Nanobody substitutions against a CobW C-terminal domain-containing protein

The target, a CobW C-terminal domain-containing protein from Candidatus Uhrbacteria (possibly one domain of it): MFTNQDLTFFGRRLRILLFGLTVTKYHENFLENQVTFTVIGQVFLEDKLLNKICRLCEAASVSLTPFGNSAIVIVRGVNFPFWQ

The starting binder, a 125-residue nanobody: QVQLVESGGGVVQPGRSLRLSCAASGSLSSFNTIGWYRQAPGKQRELVASITVSSGTTNYADSVKGRFTISRDNSKNTMYLQMNSLKPEDTAVYYCYAKRNYPRNPSSTVSIEYWGQGTQVTVSS

Structure prediction before any mutation:
Amino acid sequence: MFTNQDLTFFGRRLRILLFGLTVTKYHENFLENQVTFTVIGQVFLEDKLLNKICRLCEAASVSLTPFGNSAIVIVRGVNFPFWQ
Amino acid sequence: QVQLVESGGGVVQPGRSLRLSCAASGSLSSFNTIGWYRQAPGKQRELVASITVSSGTTNYADSVKGRFTISRDNSKNTMYLQMNSLKPEDTAVYYCYAKRNYPRNPSSTVSIEYWGQGTQVTVSS
């Protein structure tokens, strides 16, 4: 489960999209223009879901790496909305 | 959904050969790019060899050109990396890799990348 804190740009929307999945280690990396997280108990996700994740973050790519009984998701080329 | 599983790694002496296999749960023909990456301790993951699926065009890192050969067998949904004349600097975890592109709009694409869990190759005397 990842945080409900309002300190993220995409966390609330991703939580809705990922409903029913156990998500941990959610992080928005502004230096590298990446969003990363781990899905516990699943080593694979459907292409349709991965595509939706990438589109939500306005990103160039999404990668899925199995890790034990889990999957590491890395979203790259993220367009973070920095409005002041 | 896509699952990539590597096999064939091991410990070998310099000058020997190994053949890596990557079994895919989905059709390899459905991807835009398939290939092999490797990562040595303390180094970034680097491309070793790839196939552009639509054209069959292969690409190799300069450090492996002439020694390594990427191939595939679509009937077995498996790709291979034949590694000849192995050197200590080839020591790394080898990952199979596949990429599928989807249109985002008429002028841009989204890439979905899939990785295997890796297989260790150690070349030492």
């Amino acid at each position: 489960m990842f945080t409900n804190q309002d300190l993220t740009f995409f966390g609330r929307r991703l939580r809705i999209l990922l409903f029913g999945l156990t998500v941990t280690k959610y992080h928005e990396n502004f230096l590298e223009n990446q969003v990363t997280f781990t899905v516990i108990g699943q080593v694979f996700l459907e292409d349709k879901l991965l595509n939706k994740i990438c589109r939500l973050c306005e990103a160039a790519s999404v990668s899925l790496t199995p890790f034990g009984n889990s999957a590491i998701v890395i979203v790259r080329g993220v367009n973070f909305p920095f409005w002041q | 959904q896509v699952q990539l599983v590597e096999s064939g790694g091991g410990v070998v002496q310099p000058g020997r050969s190994l053949r890596l296999s990557c079994a895919a749960s989905g059709s390899l023909s459905s991807f835009n790019t398939i290939g092999w990456y490797r990562q040595a301790p303390g180094k970034q993951r680097e491309l070793v060899a790839s196939i552009t699926v639509s054209s069959g065009t292969t690409n190799y890192a300069d450090s492996v050109k002439g020694r390594f050969t990427i191939s595939r067998d679509n009937s077995k949904n498996t790709m291979y990396l034949q590694m000849n004349s192995l050197k200590p600097e080839d020591t790394a975890v080898y990952y199979c890799y596949a990429k599928r592109n989807y249109p985002r709009n008429p002028s841009s694409t989204v890439s979905i990348e899939y990785w295997g869990q890796g297989t260790q190759v150690t070349v030492s005397s």

The site on the target combines a helix carrying Asp47, Leu50, Asn51, Cys54 and Arg55, a strand running from Ala60 to Phe67, nearby loops and the strand residue Arg76. The binder engages it mainly through CDR3, whose backbone pairs with the target's strand at Ser111 and Glu113 and continues that pairing at framework residue Trp115. Numbering is sequential along each chain, without an antibody scheme, and all residues from 100 upward are the binder's.

Nothing here has been tested at the bench: the structures and the effects on binding are all computed predictions. Each round is compared with the parent, the best design up to that point.

1. What does V110E+I112V do in CDR3? The variant ranks far worse, and the starting design remains the parent. Val110 normally rests against the target's Cys54, while Ile112 fits among its Asp47, Leu50, Asn51 and Val62. After the substitutions, no reliable placement is predicted. A charge at a nonpolar contact and a smaller side chain in the groove could both hurt, but this round cannot separate them.

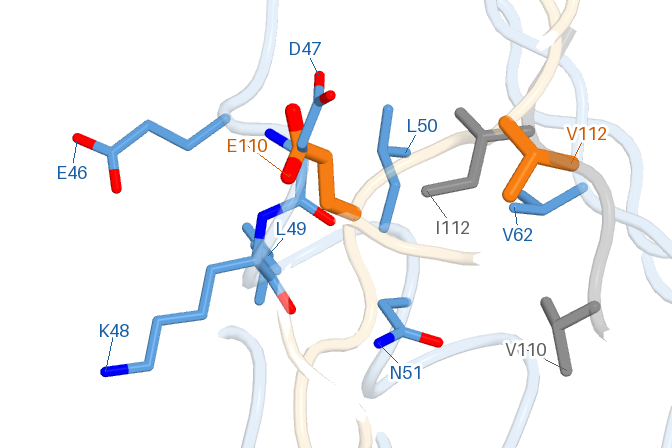
V110E+I112V laid onto the parent's pose near the target's Asp47, Leu50, Asn51 and Val62, with old side chains gray, new ones orange and target residues blue. Throughout, dashed lines are the polar contacts of just the one model drawn; the text goes by what most predictions agree on, which may be fewer bonds.

2. How does Y102L+Y114F fare? It ranks worse and is set aside. Both binder tyrosines hydrogen-bond to the target's Asp47, which neither replacement side chain can do. Leu102 touches the target's Asn51 instead, and Phe114 trades Leu50 for Leu64. The loss of donors to Asp47 is a plausible cause, though neither substitution can be blamed alone.

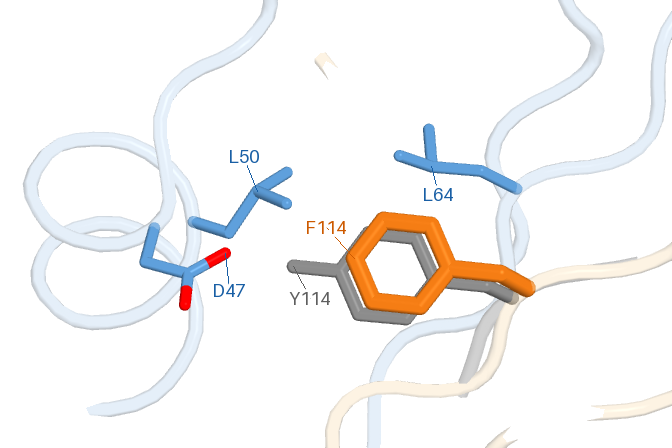
Y114F with the target's Asp47, Leu50 and Leu64.

3. What happens with S111K? The design ranks worse, so serine stays. Lys111 keeps the backbone hydrogen bonds to the target's Ala60 and Val62 and still touches Ser61. The contacts do not explain the drop, although a long, positive side chain may be unwelcome here.

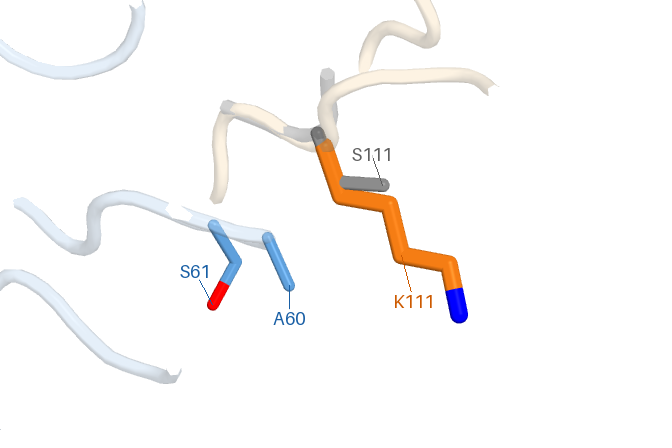
S111K beside the target's Ala60 and Ser61.

4. What comes of V110I+S111D? This pair ranks better and becomes the parent. Ile110 keeps valine's contact with the target's Cys54 and also reaches Arg55, while Asp111 makes the same contacts as serine. Covering more of the helix may help, but the gain belongs to the pair, since both substitutions arrive together.

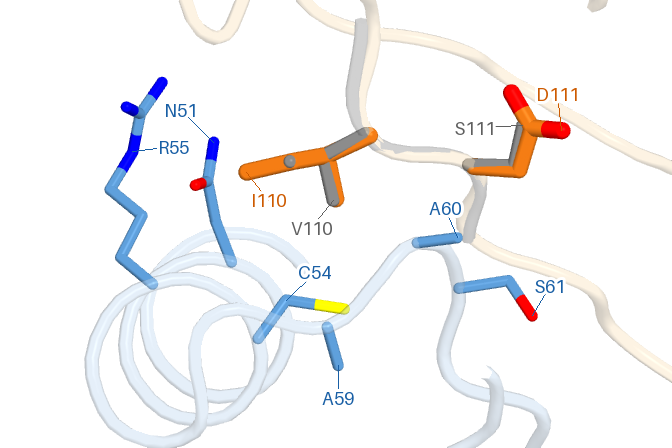
V110I+S111D near the target's Cys54, Arg55, Ala60 and Ser61.

5. What is the effect of I110Y? Tyrosine ranks better and is carried forward. Where isoleucine touches the target's Cys54 and Arg55, Tyr110 also covers Asn51 and Ala60 and hydrogen-bonds to Asn51 and Arg55. A broad ring with a polar tip seems to suit this mixed surface. Nearby, the binder's Tyr102 moves from Asp47 to Asn51, and its Glu113 gains a hydrogen bond to Ser63.

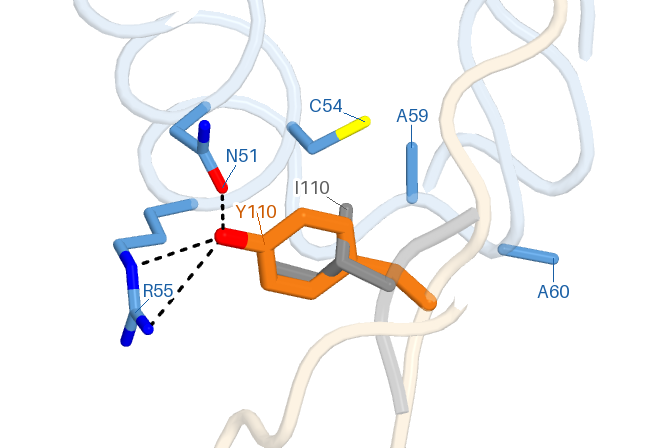
I110Y with the target's Asn51, Cys54, Arg55 and Ala60.

6. How does the design respond to I112Y? It ranks far worse, and Ile112 is retained. Isoleucine sits between the target's helix and strand, touching Leu50, Asn51 and Val62. Tyr112 reaches Asp47 and hydrogen-bonds to Asn51 but loses Val62, and the binder's Pro103 loses its backbone bond to Arg55. The ring is probably too bulky for this groove, whatever polar contacts it adds.

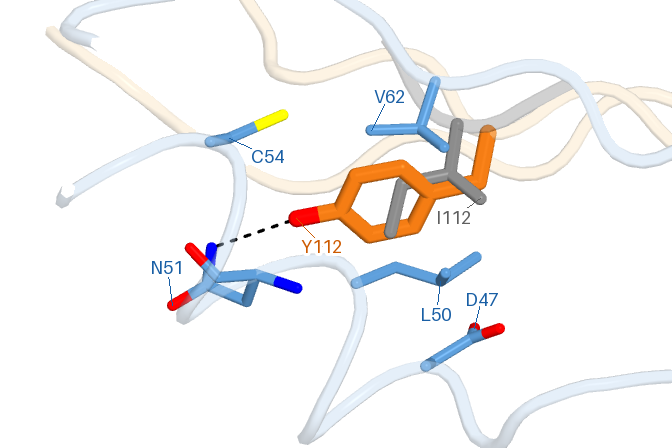
I112Y among the target's Asp47, Leu50, Asn51 and Val62.

7. Where does Y110N leave the design? It ranks worse than the parent and is dropped. Asn110 still hydrogen-bonds to the target's Asn51 and touches Cys54, but it no longer reaches Arg55 or Ala60. The binder's Ile112 also loses contact with Val62. A small polar side chain apparently supplies too little of what the ring offers.

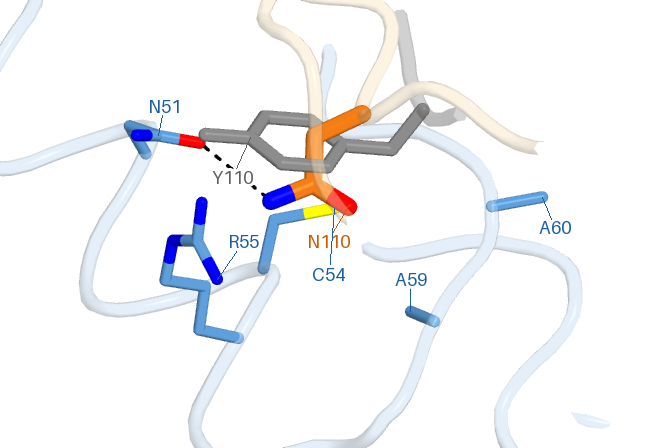
Y110N near the target's Asn51, Cys54 and Arg55.

8. What about Y110M? Methionine ranks worse, so tyrosine stays. Met110 lies against the target's Asn51, Cys54 and Arg55, but gives up Ala60 and the hydrogen bonds. A flexible chain can reach much of the same surface, yet probably fits it less firmly than a rigid ring.

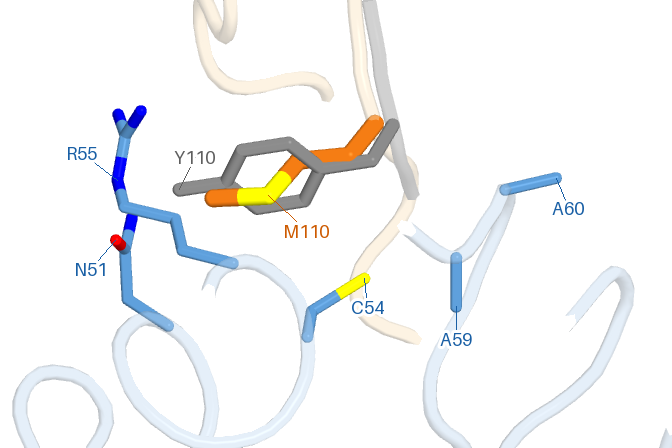
Y110M with the target's Asn51, Cys54, Arg55 and Ala60.

9. What follows from E113R? The variant ranks worse and is not kept. Glu113 pairs its backbone with the target's Val62 and Leu64, while its side chain hydrogen-bonds to Ser63 and forms a salt bridge with Arg76. Arg113 preserves the backbone pairing and still touches Ser63, but loses the side chain's polar interactions. It also brings a positive charge near Arg76, which is likely unfavorable.

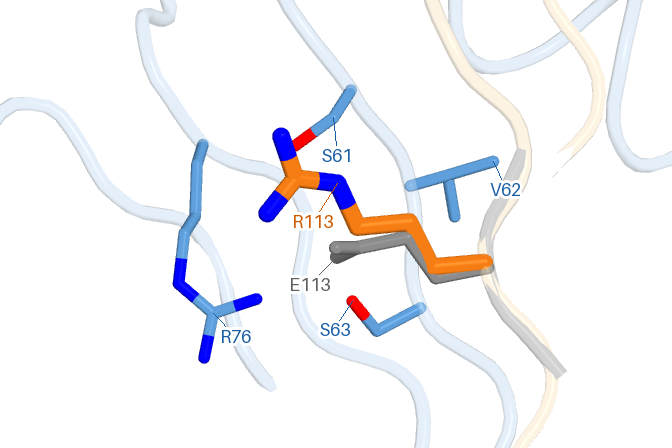
E113R beside the target's Val62, Ser63 and Arg76.

10. How does E113T compare? Threonine ranks worse, leaving the parent unchanged. Thr113 maintains the backbone pairing and rests against the target's Ser63, without the hydrogen bond to that residue or the salt bridge to Arg76. Threonine is neutral and generally comfortable in strands, so the result suggests that glutamate's own interactions matter.

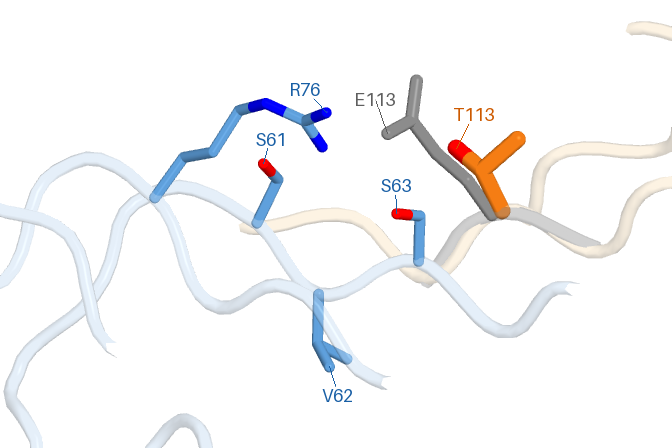
E113T with the target's Ser63 and Arg76.

11. What does E113G do? It ranks worse, and glutamate remains. Gly113 retains only the backbone bonds to the target's Val62 and Leu64, and a new contact between the binder's Arg104 and the target's Glu58 does not compensate. Glycine may loosen the strand, but what it shares with arginine and threonine is the missing link to Ser63 and Arg76 through a carboxylate.

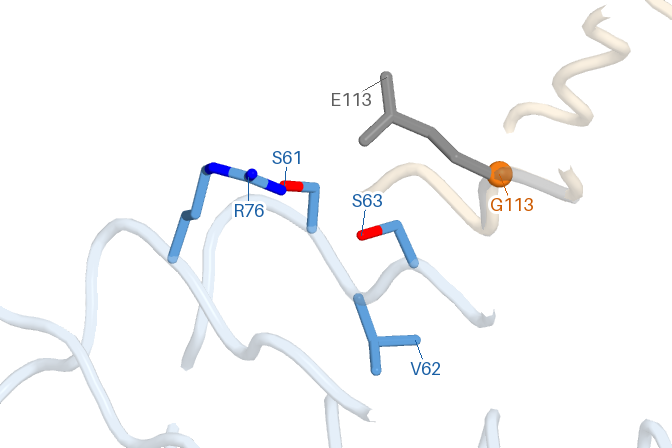
E113G near the target's Val62, Ser63 and Arg76.

12. What is the result of D111P? The design ranks far worse, so Asp111 stays. In the parent, this residue's backbone hydrogen-bonds to the target's Ala60 and Val62; with proline, the complex has no dependable predicted arrangement. Proline lacks an amide hydrogen and restricts the backbone, so it probably breaks the strand pairing.

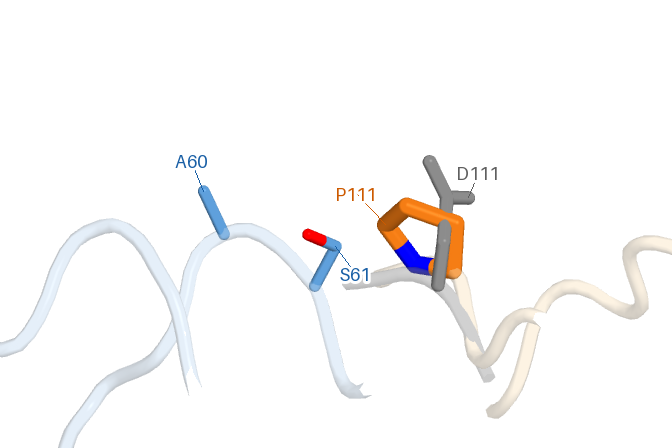
D111P beside the target's Ala60 and Ser61.

13. How does Y110W perform? Tryptophan ranks worse and is passed over. Trp110 covers the same target residues as tyrosine and keeps the hydrogen bond to Asn51, but not the one to Arg55. The binder's Pro103 also loses its backbone bond to Arg55. The larger ring may disturb how the loop sits on the helix.

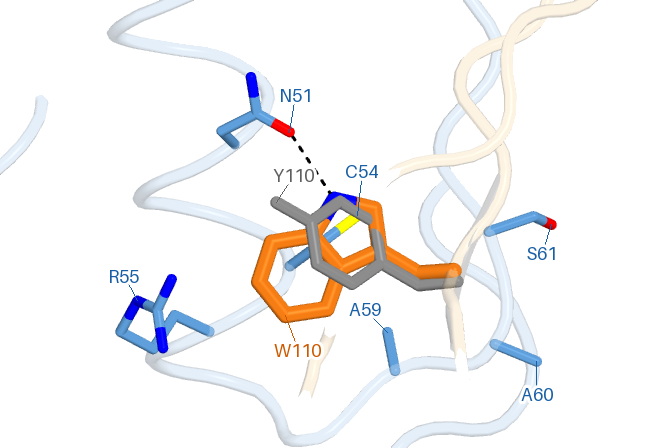
Y110W with the target's Asn51, Cys54, Arg55 and Ala60.

14. What happens with Y110E? It ranks far worse, and the parent stands. Tyrosine's contacts with the target's helix give way to a complex that cannot be modelled with confidence. Despite the nearby Arg55, a carboxylate seems poorly suited to a spot that includes Cys54 and Ala60. V110E could therefore account for the drop in round 1, leaving the effect of I112V unknown.

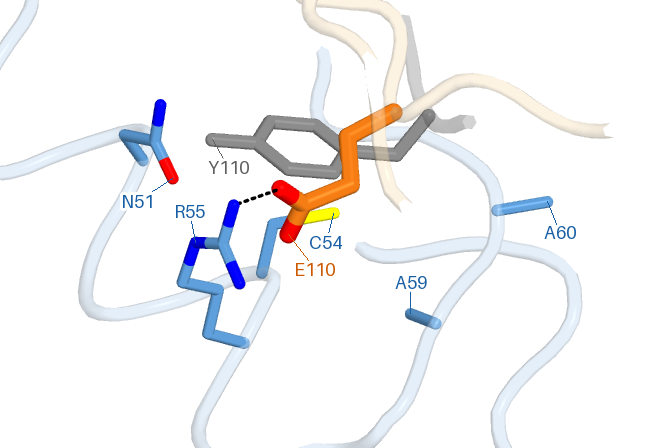
Y110E near the target's Cys54, Arg55 and Ala60.

15. What does Y114R bring? This variant ranks better and takes over as the parent. Tyr114 hydrogen-bonds to the target's Asp47 and touches Leu50, whereas Arg114 forms a salt bridge with Asp47 and a hydrogen bond to the backbone of Leu45. The binder's Tyr102 and Ile112 also regain their contacts with Asp47. A positive donor appears to suit this acidic spot well enough to outweigh losing Leu50.

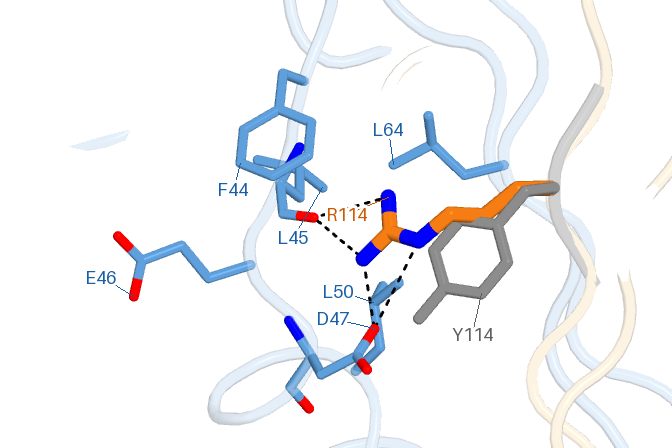
Y114R with the target's Leu45, Asp47 and Leu50.

16. How does D111A fare? It ranks about the same, and the parent keeps Asp111. Alanine makes the same backbone bonds to the target's Ala60 and Val62. The carboxylate thus appears dispensable in this design, which fits a position that works mainly through its backbone.

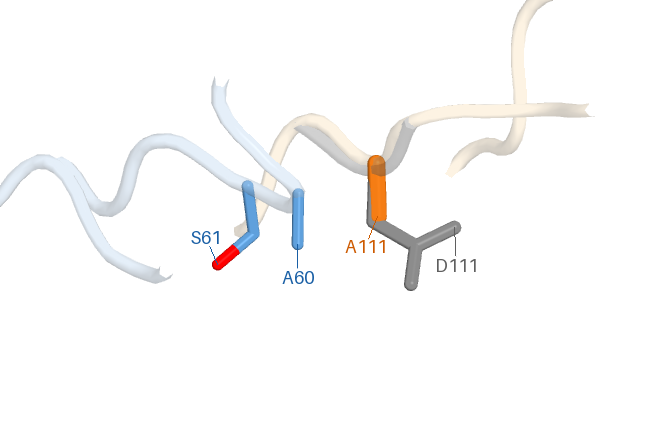
D111A beside the target's Ala60 and Ser61.

17. What comes of R104V, earlier in CDR3? Valine ranks far worse and is discarded. Arg104 hydrogen-bonds to the backbone of the target's Ala59, while Val104 finds no lasting contact. The binder shifts, losing the bond from its Pro103 to Arg55 and the contact of its framework Gln117 with Pro66. Arg104 probably anchors the loop and so helps position distant parts of the interface.

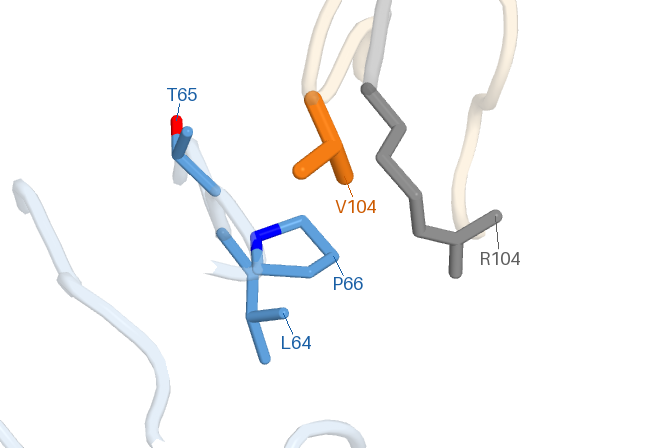
R104V, with the old binder laid onto the new pose and the target's Leu64, Thr65 and Pro66 drawn.

18. What does Y110I do with Arg114 in place? It ranks about the same, so Tyr110 is kept. Ile110 touches only the target's Cys54 and Arg55, giving up tyrosine's hydrogen bonds, and the binder's Glu113 loses its bond to Ser63. The contacts do not explain the tie. Since tyrosine ranks better in round 5, its advantage may depend on the surrounding residues, and its hydrogen bonds cannot be considered essential.

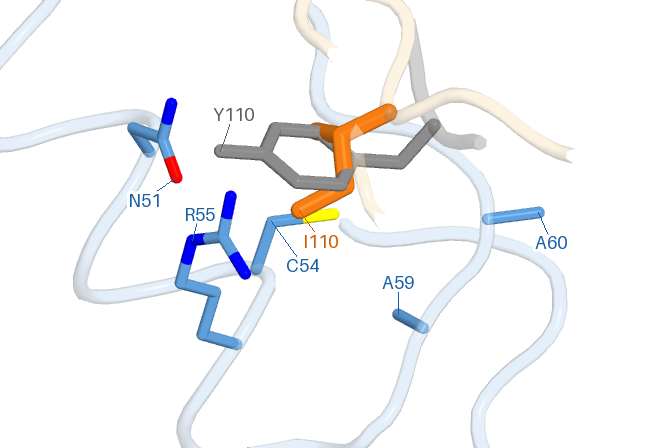
Y110I with the target's Asn51, Cys54, Arg55 and Ala60.

The best design overall comes from round 15 and carries V110Y+S111D+Y114R. It ranks far better than the starting nanobody, and its interface is predicted with confidence.

Its sequence: QVQLVESGGGVVQPGRSLRLSCAASGSLSSFNTIGWYRQAPGKQRELVASITVSSGTTNYADSVKGRFTISRDNSKNTMYLQMNSLKPEDTAVYYCYAKRNYPRNPSSTYDIERWGQGTQVTVSS

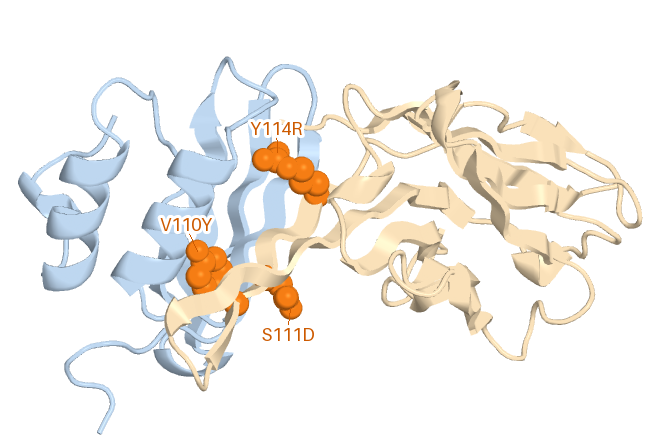
The whole final complex, with the target pale blue, the binder pale orange and the side chains that differ from the start as orange spheres.

For this target, the predictions favor a binder that pairs its backbone with the exposed strand through positions 111, 113 and 115. Aspartate and alanine serve about equally at 111, while lysine and especially proline are best avoided. Position 113 does best with glutamate, facing the target's Ser63 and Arg76; arginine, threonine and glycine all fall short.

Against the helix, the predictions favor tyrosine at binder position 110, with isoleucine comparable once Arg114 is present. Asparagine, methionine and tryptophan suit it less, and glutamate least. Position 112 favors the compact, nonpolar isoleucine over a bulky tyrosine in the groove by the target's Leu50 and Val62.

Around the target's Asp47, the favored design offers positive charges and hydrogen-bond donors: Arg114, alongside the original Arg100 and Tyr102. It also keeps Arg104 to reach the backbone of the target's Ala59, where a short, nonpolar valine is predicted to unsettle the whole pose.